Biochemist: This site on a Leptospira phosphorylase mixes hydrophobic side chains with charged groups and exposed backbone, spread over helices and loops. How does a nanobody cover the greasy parts while giving the polar ones partners?

The target sequence is: MLAFDPQLTLITGAFDGEIDLLRNHPKFPHVNPMGIGNLEQAIQTFAYLVKNPQIQQIVFLGSCGVYSWSEIKRNTIVSPNAVYSKELITALGLGKQLPMDPPFYLLQNDPMFADGICNAPSSITLQTMETPPDKIWQTFAFENLELFGLAKVADQFHIPVTAYLVVTNGVGPNGSFEWQTHWRESSNQLQNLFLL

The starting nanobody is: QVQLVESGGGLVQAGGSLRLSCAASGRTDDIIIMGWFRQAPGKEREFVAAINVVVGITYYADSVKGRFTISRDNAKNTVYLQMNSLKPEDTAVYYCAATSKATHIRLERYYTYWGQGTQVTVSS

Structure prediction before any mutation:
């Protein structure tokens, strides 16, 4: 794993279960869930960074789905190197993508783990897509719901974000069931890497 | 079918610079990642750098960060590796590679197309 100073690092996730083994651990003074979804993650992380100006790095722990054109297997730990927020409805011509500047954020990925581009829409994709809707979608490997909001706030504070995600499911109609089945074990596996 | 042709290798003194080029031809529409691997004598082939040719995001091995820069010219279907502050340990055959996959960028087995390689020799 990438080296970091625990005294200067916020370790976060979407909800308590993603960071609960690390919470109250004497090694890690800054462990807090910052909310489910881009909006809540952004609001809570912003507030935390205002109150804790010593924070120089953010580590995100969570889960992700994989798109069908990705060859990454369930239970793989990944560290994305970039995050977008693209909605399937815009790819289907049912909505217009808002102009974003920048359109994505770079992450400080850990090269020990599989890399790739994460897409963080505001809603869970329930449709299996056999082929990507366009070439930008073809570059996406993972789906998460928080990393874009987190990265946007971190960019405002000039703080690098390293994300570690465990693949719990494929993106599609069974994704939420697969996540429900696997998330607890996958989260424990991921968090335990920090306690070694 | 994709063909990759490297150029720009050669002999250079330590501290010097070289620029490698890799031109892709054939059915290039499906290429998502182009990159460079290298193999020194008696060693396994290792990842050097890659670029996502669709969105421009770059990837580097730790051993070359800050010294090497990968870039692209999509009009020419060409990627470049600018190698600065060269060291004797950079001596290797450099291979261009390409893939339609957007994951496992650092793992050679995930690359479908390979160039023939170009020798880079850095003298002390």
């Amino acid at each position: 794993m990438l080296a970091f100073d625990p005294q200067l690092t916020l370790i976060t996730g979407a909800f308590d279960g993603e960071i609960d083994l690390l919470r109250n651990h004497p090694k890690f003074p800054h462990v807090n869930p910052m909310g489910i979804g881009n909006l809540e993650q952004a609001i809570q992380t912003f507030a935390y960074l205002v109150k804790n100006p010593q924070i120089q790095q953010i580590v995100f722990l969570g889960s992700c789905g994989v798109y069908s054109w990705s060859e990454i297997k369930r239970n793989t730990i990944v560290s994305p190197n970039a995050v977008y927020s693209k909605e399937l409805i815009t790819a289907l011509g049912l909505g217009k993508q808002l102009p974003m500047d920048p359109p994505f954020y770079l992450l400080q990925n850990d090269p020990m783990f599989a890399d790739g581009i994460c897409n963080a829409p505001s809603s869970i994709t329930l449709q299996t897509m056999e082929t990507p809707p366009d070439k930008i979608w073809q570059t996406f490997a993972f789906e998460n719901l928080e990393l874009f909001g987190l990265a946007k706030v971190a960019d405002q504070f000039h703080i690098p974000v390293t994300a570690y995600l465990v693949v719990t499911n494929g993106v599609g109609p069974n994704g939420s069931f697969e996540w429900q089945t696997h998330w607890r074990e996958s989260s424990n596996q991921l968090q335990n890497l920090f306690l070694l | 079918q994709v063909q990759l042709v490297e150029s720009g290798g050669g002999l250079v003194q330590a501290g010097g610079s070289l620029r490698l080029s890799c031109a892709a031809s054939g059915r290039t529409d499906d290429i998502i990642i182009m990159g460079w691997f290298r193999q020194a004598p008696g060693k396994e082939r290792e990842f050097v750098a890659a670029i996502n040719v669709v969105v421009g995001i770059t990837y580097y091995a730790d051993s070359v960060k800050g010294r090497f820069t990968i870039s692209r010219d999509n009009a020419k279907n060409t990627v470049y590796l600018q190698m600065n502050s060269l060291k004797p340990e950079d001596t290797a055959v450099y291979y261009c590679a390409a893939t339609s996959k957007a994951t496992h960028i650092r793992l050679e087995r995930y690359y479908t197309y390979w160039g023939q390689g170009t020798q880079v020799t850095v003298s002390s």

Structural biologist: We can take it variant by variant, comparing each with the working design, the best one so far. The structures are predictions, and every binding outcome is inferred from them rather than measured. Numbering is sequential along each chain, with no antibody scheme.

Biochemist: What does D29N do in the binder's CDR1?

Structural biologist: Predicted stability is essentially unchanged, so the start remains the working design. Both residues make a backbone hydrogen bond to target K135, which apparently does not need the negative charge.

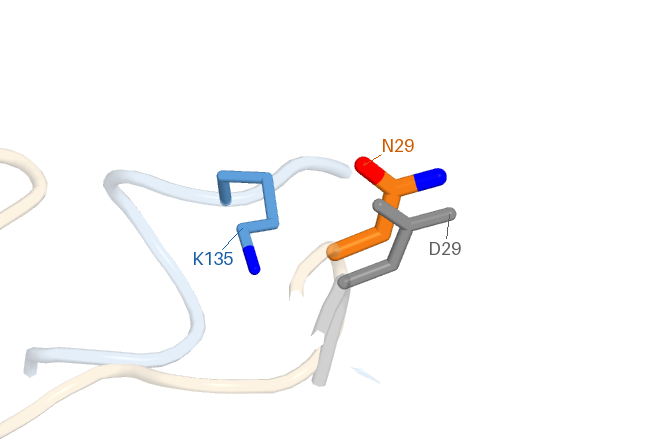
D29N is shown beside target K135, with the old side chain in gray, the new one in orange and the target in blue. These views use one predicted model apiece and draw its polar contacts as dashes; a bond that most other predictions lack is treated as absent in the text.

Biochemist: And L107R, in CDR3?

Structural biologist: It comes out neutral and is not kept. Neither leucine nor arginine holds a steady contact with the target, so the added charge has no evident partner.

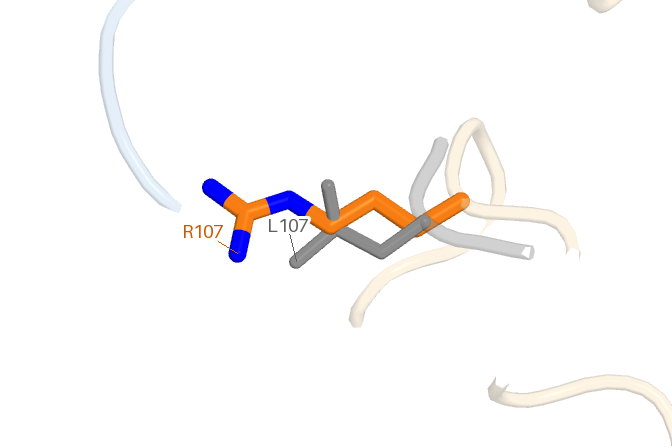
L107R is shown with no target residue near enough to draw.

Biochemist: What about I32T+R106F+Y110D?

Structural biologist: That is predicted to destabilize the complex severely. In the working design, binder I32 rests against target Q138, binder R106 forms a salt bridge with target D115, and binder Y110 has no consistent partner. The variant cannot be placed reliably on the target. Losing the packing and the charge pair may explain that, but the mutations cannot be judged separately.

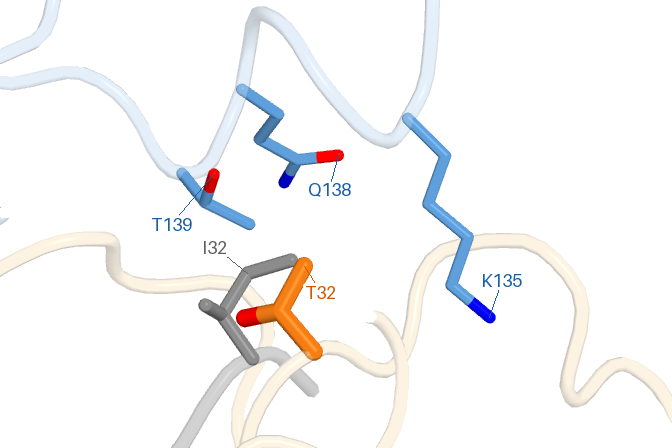
I32T is shown with target K135, Q138 and T139.

Biochemist: How does D30Q fare in CDR1?

Structural biologist: There is no appreciable predicted change. Aspartate and glutamine both only graze target K135 and Q138, and the aspartate stays.

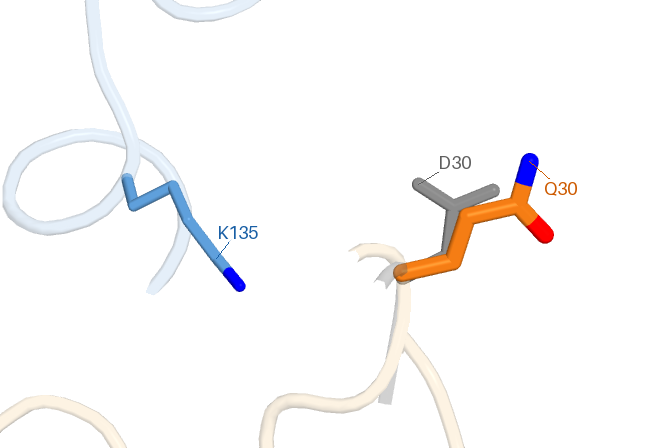
D30Q is shown near target K135.

Biochemist: What happens with T103A in CDR3?

Structural biologist: The prediction is about level, so threonine remains. Alanine still lies against target I72, suggesting that a methyl group is enough for that contact.

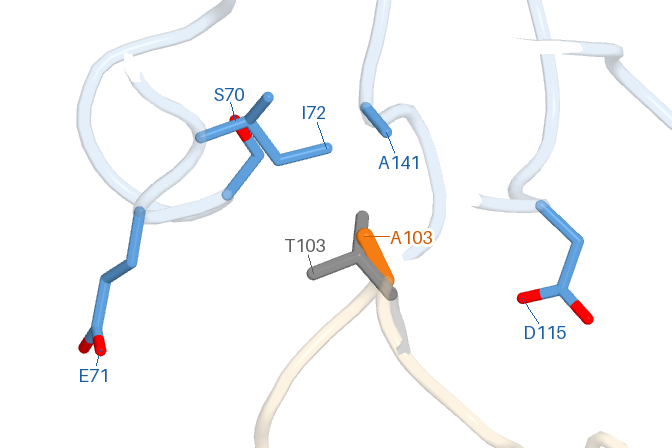
T103A is shown among target S70, E71, I72, D115 and A141.

Biochemist: And H104F, next door?

Structural biologist: It gives neither a predicted gain nor a loss, and is set aside. Histidine contacts target I72, while phenylalanine also reaches target A114 and makes a backbone hydrogen bond to target D115. The contacts do not explain why these additions bring no benefit.

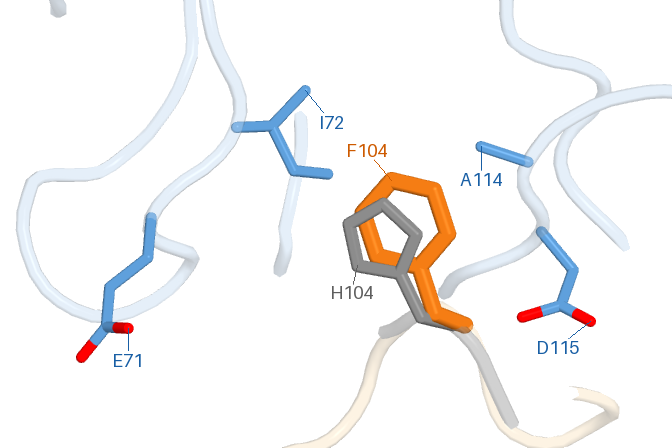
H104F is shown with target E71, I72, A114 and D115.

Biochemist: What comes of I57G+Y59H+I105V?

Structural biologist: A large predicted loss. In the working design's CDR2, I57 covers a hydrophobic patch of target F104, L106 and I117, and Y59 hydrogen-bonds to target N81. Binder I105, in CDR3, leans on target D115. The variant has no dependable bound arrangement. Glycine would leave the patch uncovered, a plausible cause, though the other mutations may contribute.

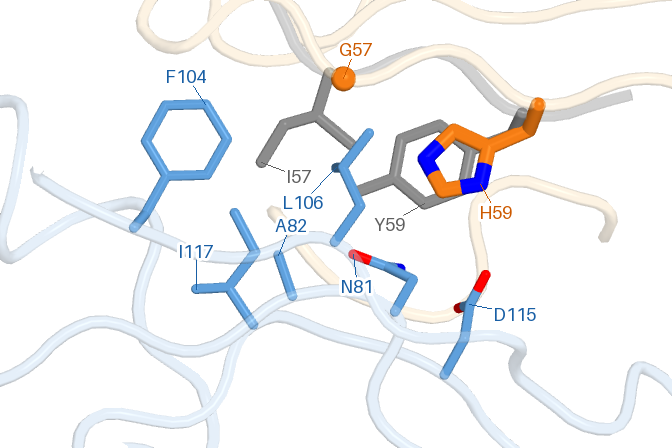
I57G+Y59H is shown with target N81, F104, L106, D115 and I117.

Biochemist: How about I57L+S100G+R106N?

Structural biologist: This variant is predicted to destabilize the complex. Leucine keeps target I117 and picks up target A82, but leaves target F104 and L106. In CDR3, glycine loses serine's backbone hydrogen bond to target Q138, and asparagine gives up the salt bridge to target D115. Any of these could matter.

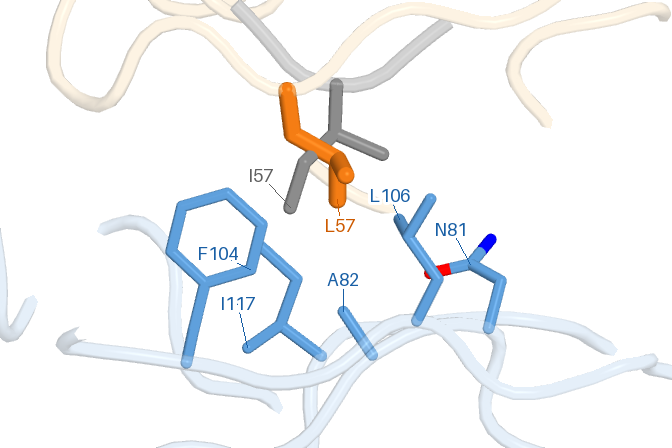
I57L is shown against target N81, A82, F104, L106 and I117.

Biochemist: What does A102P do in CDR3?

Structural biologist: It is predicted to stabilize the complex and enters the working design. Alanine contacts target T139, whereas proline nestles among target W69, S70, T139, F140 and A141. Elsewhere, binder D30 gains a backbone hydrogen bond to target Q138, and binder T103 and H104 reach target F142 and A114, respectively. The ring probably fills spare room, and its restricted backbone may also steady the loop.

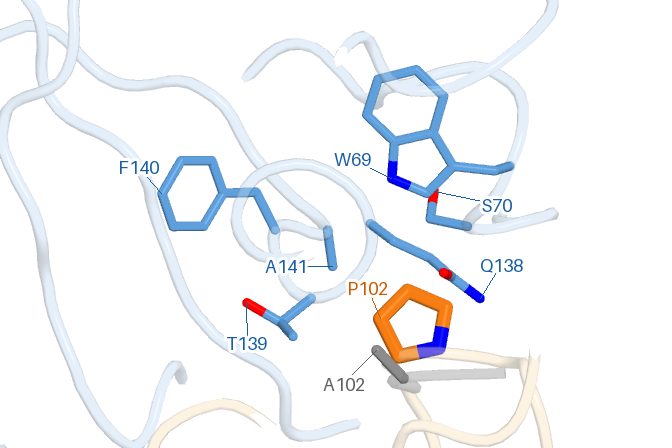
A102P is shown among target W69, S70, T139, F140 and A141.

Biochemist: And D29S+T103A+R109E?

Structural biologist: A predicted gain, and all three are carried forward. Serine preserves the backbone hydrogen bond to target K135, and binder position 109 has no steady contact either way. Alanine retains target I72 but gives up threonine's hydrogen bond to the target S70 backbone and its contacts with target A141 and F142. Meanwhile, binder Y59 settles against target D115, and binder H104 bonds to that residue backbone to backbone. This variant alone cannot assign the credit.

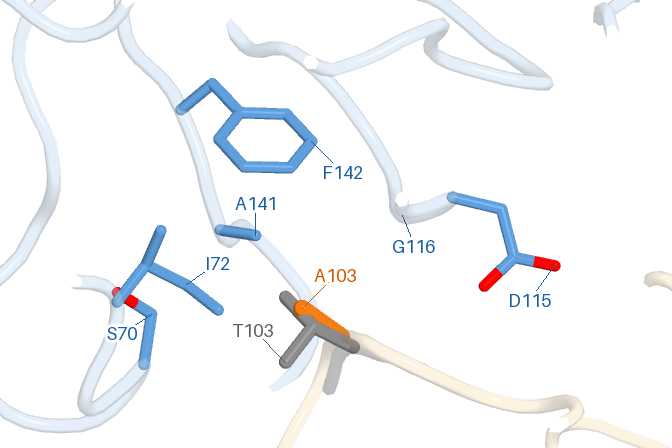
T103A is shown with target S70, I72, D115, A141 and F142.

Biochemist: What if A103T alone restores the threonine?

Structural biologist: The reversal is predicted to destabilize the complex, so alanine stays. Threonine recovers target S70 and F142, but those new contacts with target D115 vanish, as does the packing of binder K101 against target E71. The smaller residue may let the loop seat better. Since T103A is neutral in the starting design, that advantage seems to depend on the accompanying mutations.

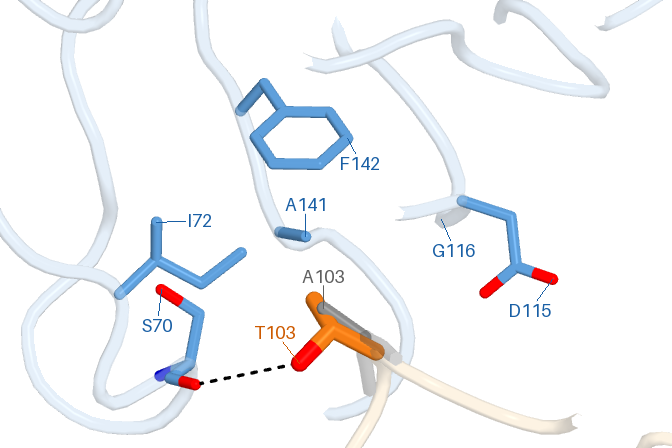
A103T is shown with target S70, I72, D115, A141 and F142.

Biochemist: How does Y110R fare in CDR3?

Structural biologist: It brings a predicted gain and joins the working design. Tyrosine by now hydrogen-bonds to the backbone of target S70, and arginine reaches the backbones of both target S70 and E71. Its flexible side chain carries several donors, which probably suits exposed carbonyls. The gain comes despite binder D30 and S100 losing their backbone bonds to target Q138, and binder P102 losing target F140.

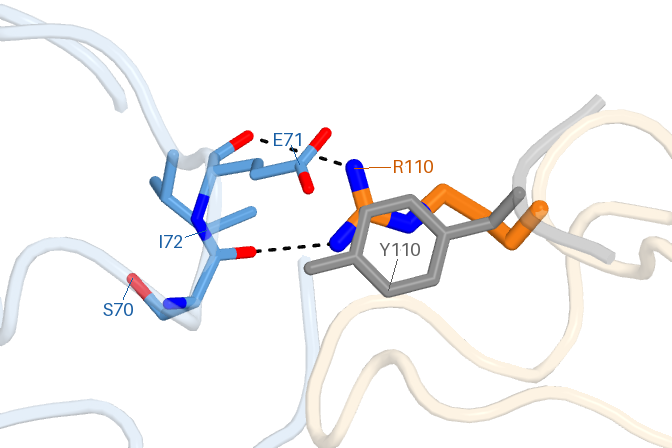
Y110R is shown beside target S70, E71 and I72.

Biochemist: What about I31T+I32T+I57Y?

Structural biologist: The predicted loss is large. Binder position 31 loses a glancing contact with target K135, and position 32 trades packing against target Q138 and T139 for a hydrogen bond to that glutamine. Tyrosine meets target N81 and L106 but abandons target F104 and I117, perhaps because its hydroxyl fits the patch poorly. Binder R106 also loses target P111 and its salt bridge to target D115, so the damage extends beyond the mutated positions.

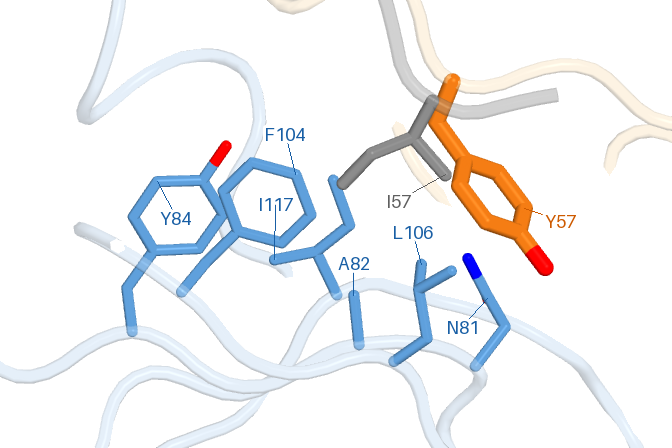
I57Y is shown with target N81, F104, L106 and I117.

Biochemist: And S29V+I31S+R106Y?

Structural biologist: Together they are predicted to destabilize the complex. Valine loses the backbone hydrogen bond to target K135, though binder D30 picks one up, and binder position 31 stays marginal. Tyrosine lies against target D115 but cannot pair with its charge, and arginine's contact with target P111 is gone. The missing salt bridge is a likely contributor, although it is not isolated here.

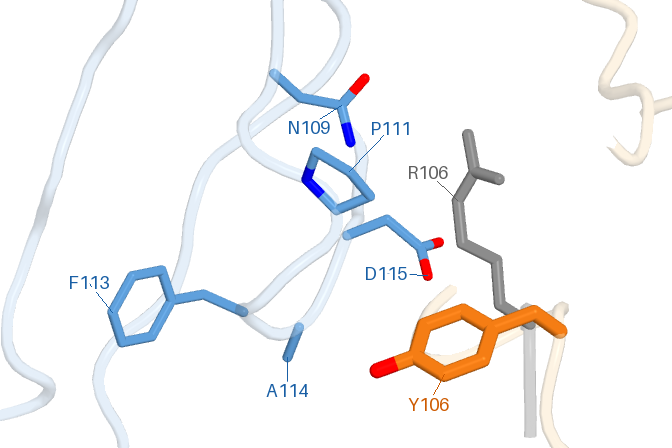
R106Y is shown with target N109, P111, F113, A114 and D115.

Biochemist: What follows from Y59H+S100M+R110I?

Structural biologist: A steep predicted loss. Histidine still touches target N81 but lacks tyrosine's hydrogen bond, and methionine, like serine, only brushes target Q138. Isoleucine's side chain cannot donate to the backbone of target S70 and E71, and binder K101 stops packing against that glutamate. The lost hydrogen bonds plausibly share the blame.

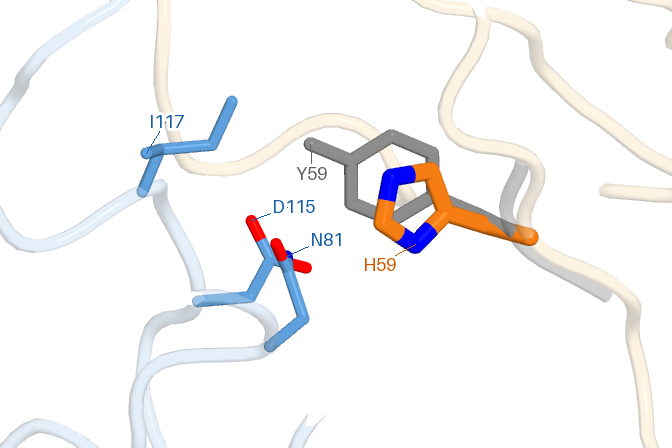
Y59H is shown with target N81, D115 and I117.

Biochemist: What does N52S do in CDR2?

Structural biologist: Predicted stability hardly moves, and asparagine stays. Serine largely withdraws from target T139, and binder Y59 loses target D115. New backbone hydrogen bonds from other binder residues to target K135 and Q138 may compensate.

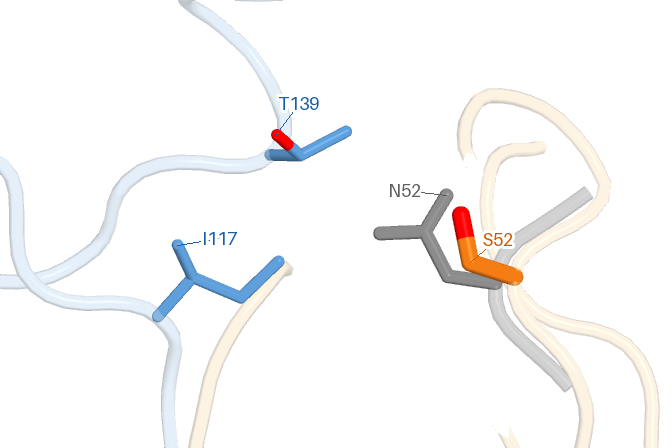
N52S is shown with target I117 and T139.

Biochemist: And V54Y+V55F+I57F, in the same loop?

Structural biologist: The prediction is a draw, so none is adopted. Binder Y54 keeps target K135 but loses target T139, while binder F55 packs against target K135 and I136, where valine has only faint contacts. Binder F57 covers target F104, L106 and I117 and adds target A82 and Y84. That wider coverage may be offset by binder K101 losing its salt bridge to target E71.

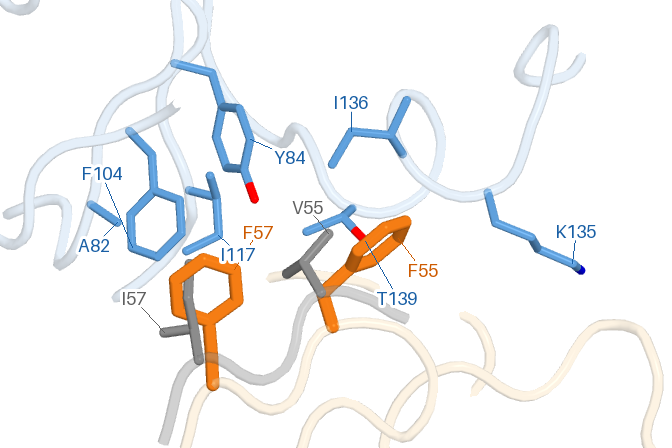
V55F+I57F is shown with target A82, Y84, F104, I117, K135 and I136.

Biochemist: Which design is best overall?

Structural biologist: The one carrying D29S+A102P+T103A+R109E+Y110R, a large predicted gain over the start, with a confidently modelled interface.

Its sequence is: QVQLVESGGGLVQAGGSLRLSCAASGRTSDIIIMGWFRQAPGKEREFVAAINVVVGITYYADSVKGRFTISRDNAKNTVYLQMNSLKPEDTAVYYCAATSKPAHIRLEERYTYWGQGTQVTVSS

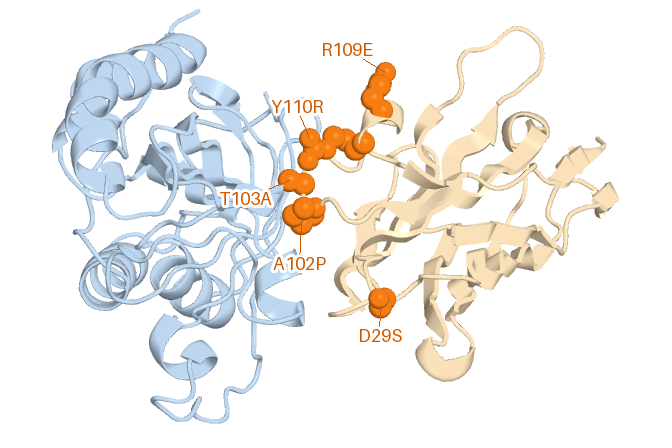
The final complex is shown with the target in pale blue, the binder in pale orange and the side chains that differ from the start as orange spheres.

Biochemist: So what does this target want from a binder?

Structural biologist: The predictions most directly favor three CDR3 residues: a compact, rigid P102 against target W69, S70 and T139, a small A103 beside target I72 in that setting, and R110 donating hydrogen bonds to the backbone of target S70 and E71.

They also favor a hydrophobic residue at binder position 57 that spans target F104, L106 and I117, along with binder Y59 bonded to target N81 and binder R106 paired with target D115. That evidence is less direct, because it comes from combined mutations. Binder I32 against target Q138 and T139, binder K101 paired with target E71, and backbone bonds from binder H104 and I105 to target D115 further support the modelled interface.

Avoid uncovering the hydrophobic patch or taking partners away from those polar groups. Extra bulk or extra contacts alone do not ensure a predicted gain.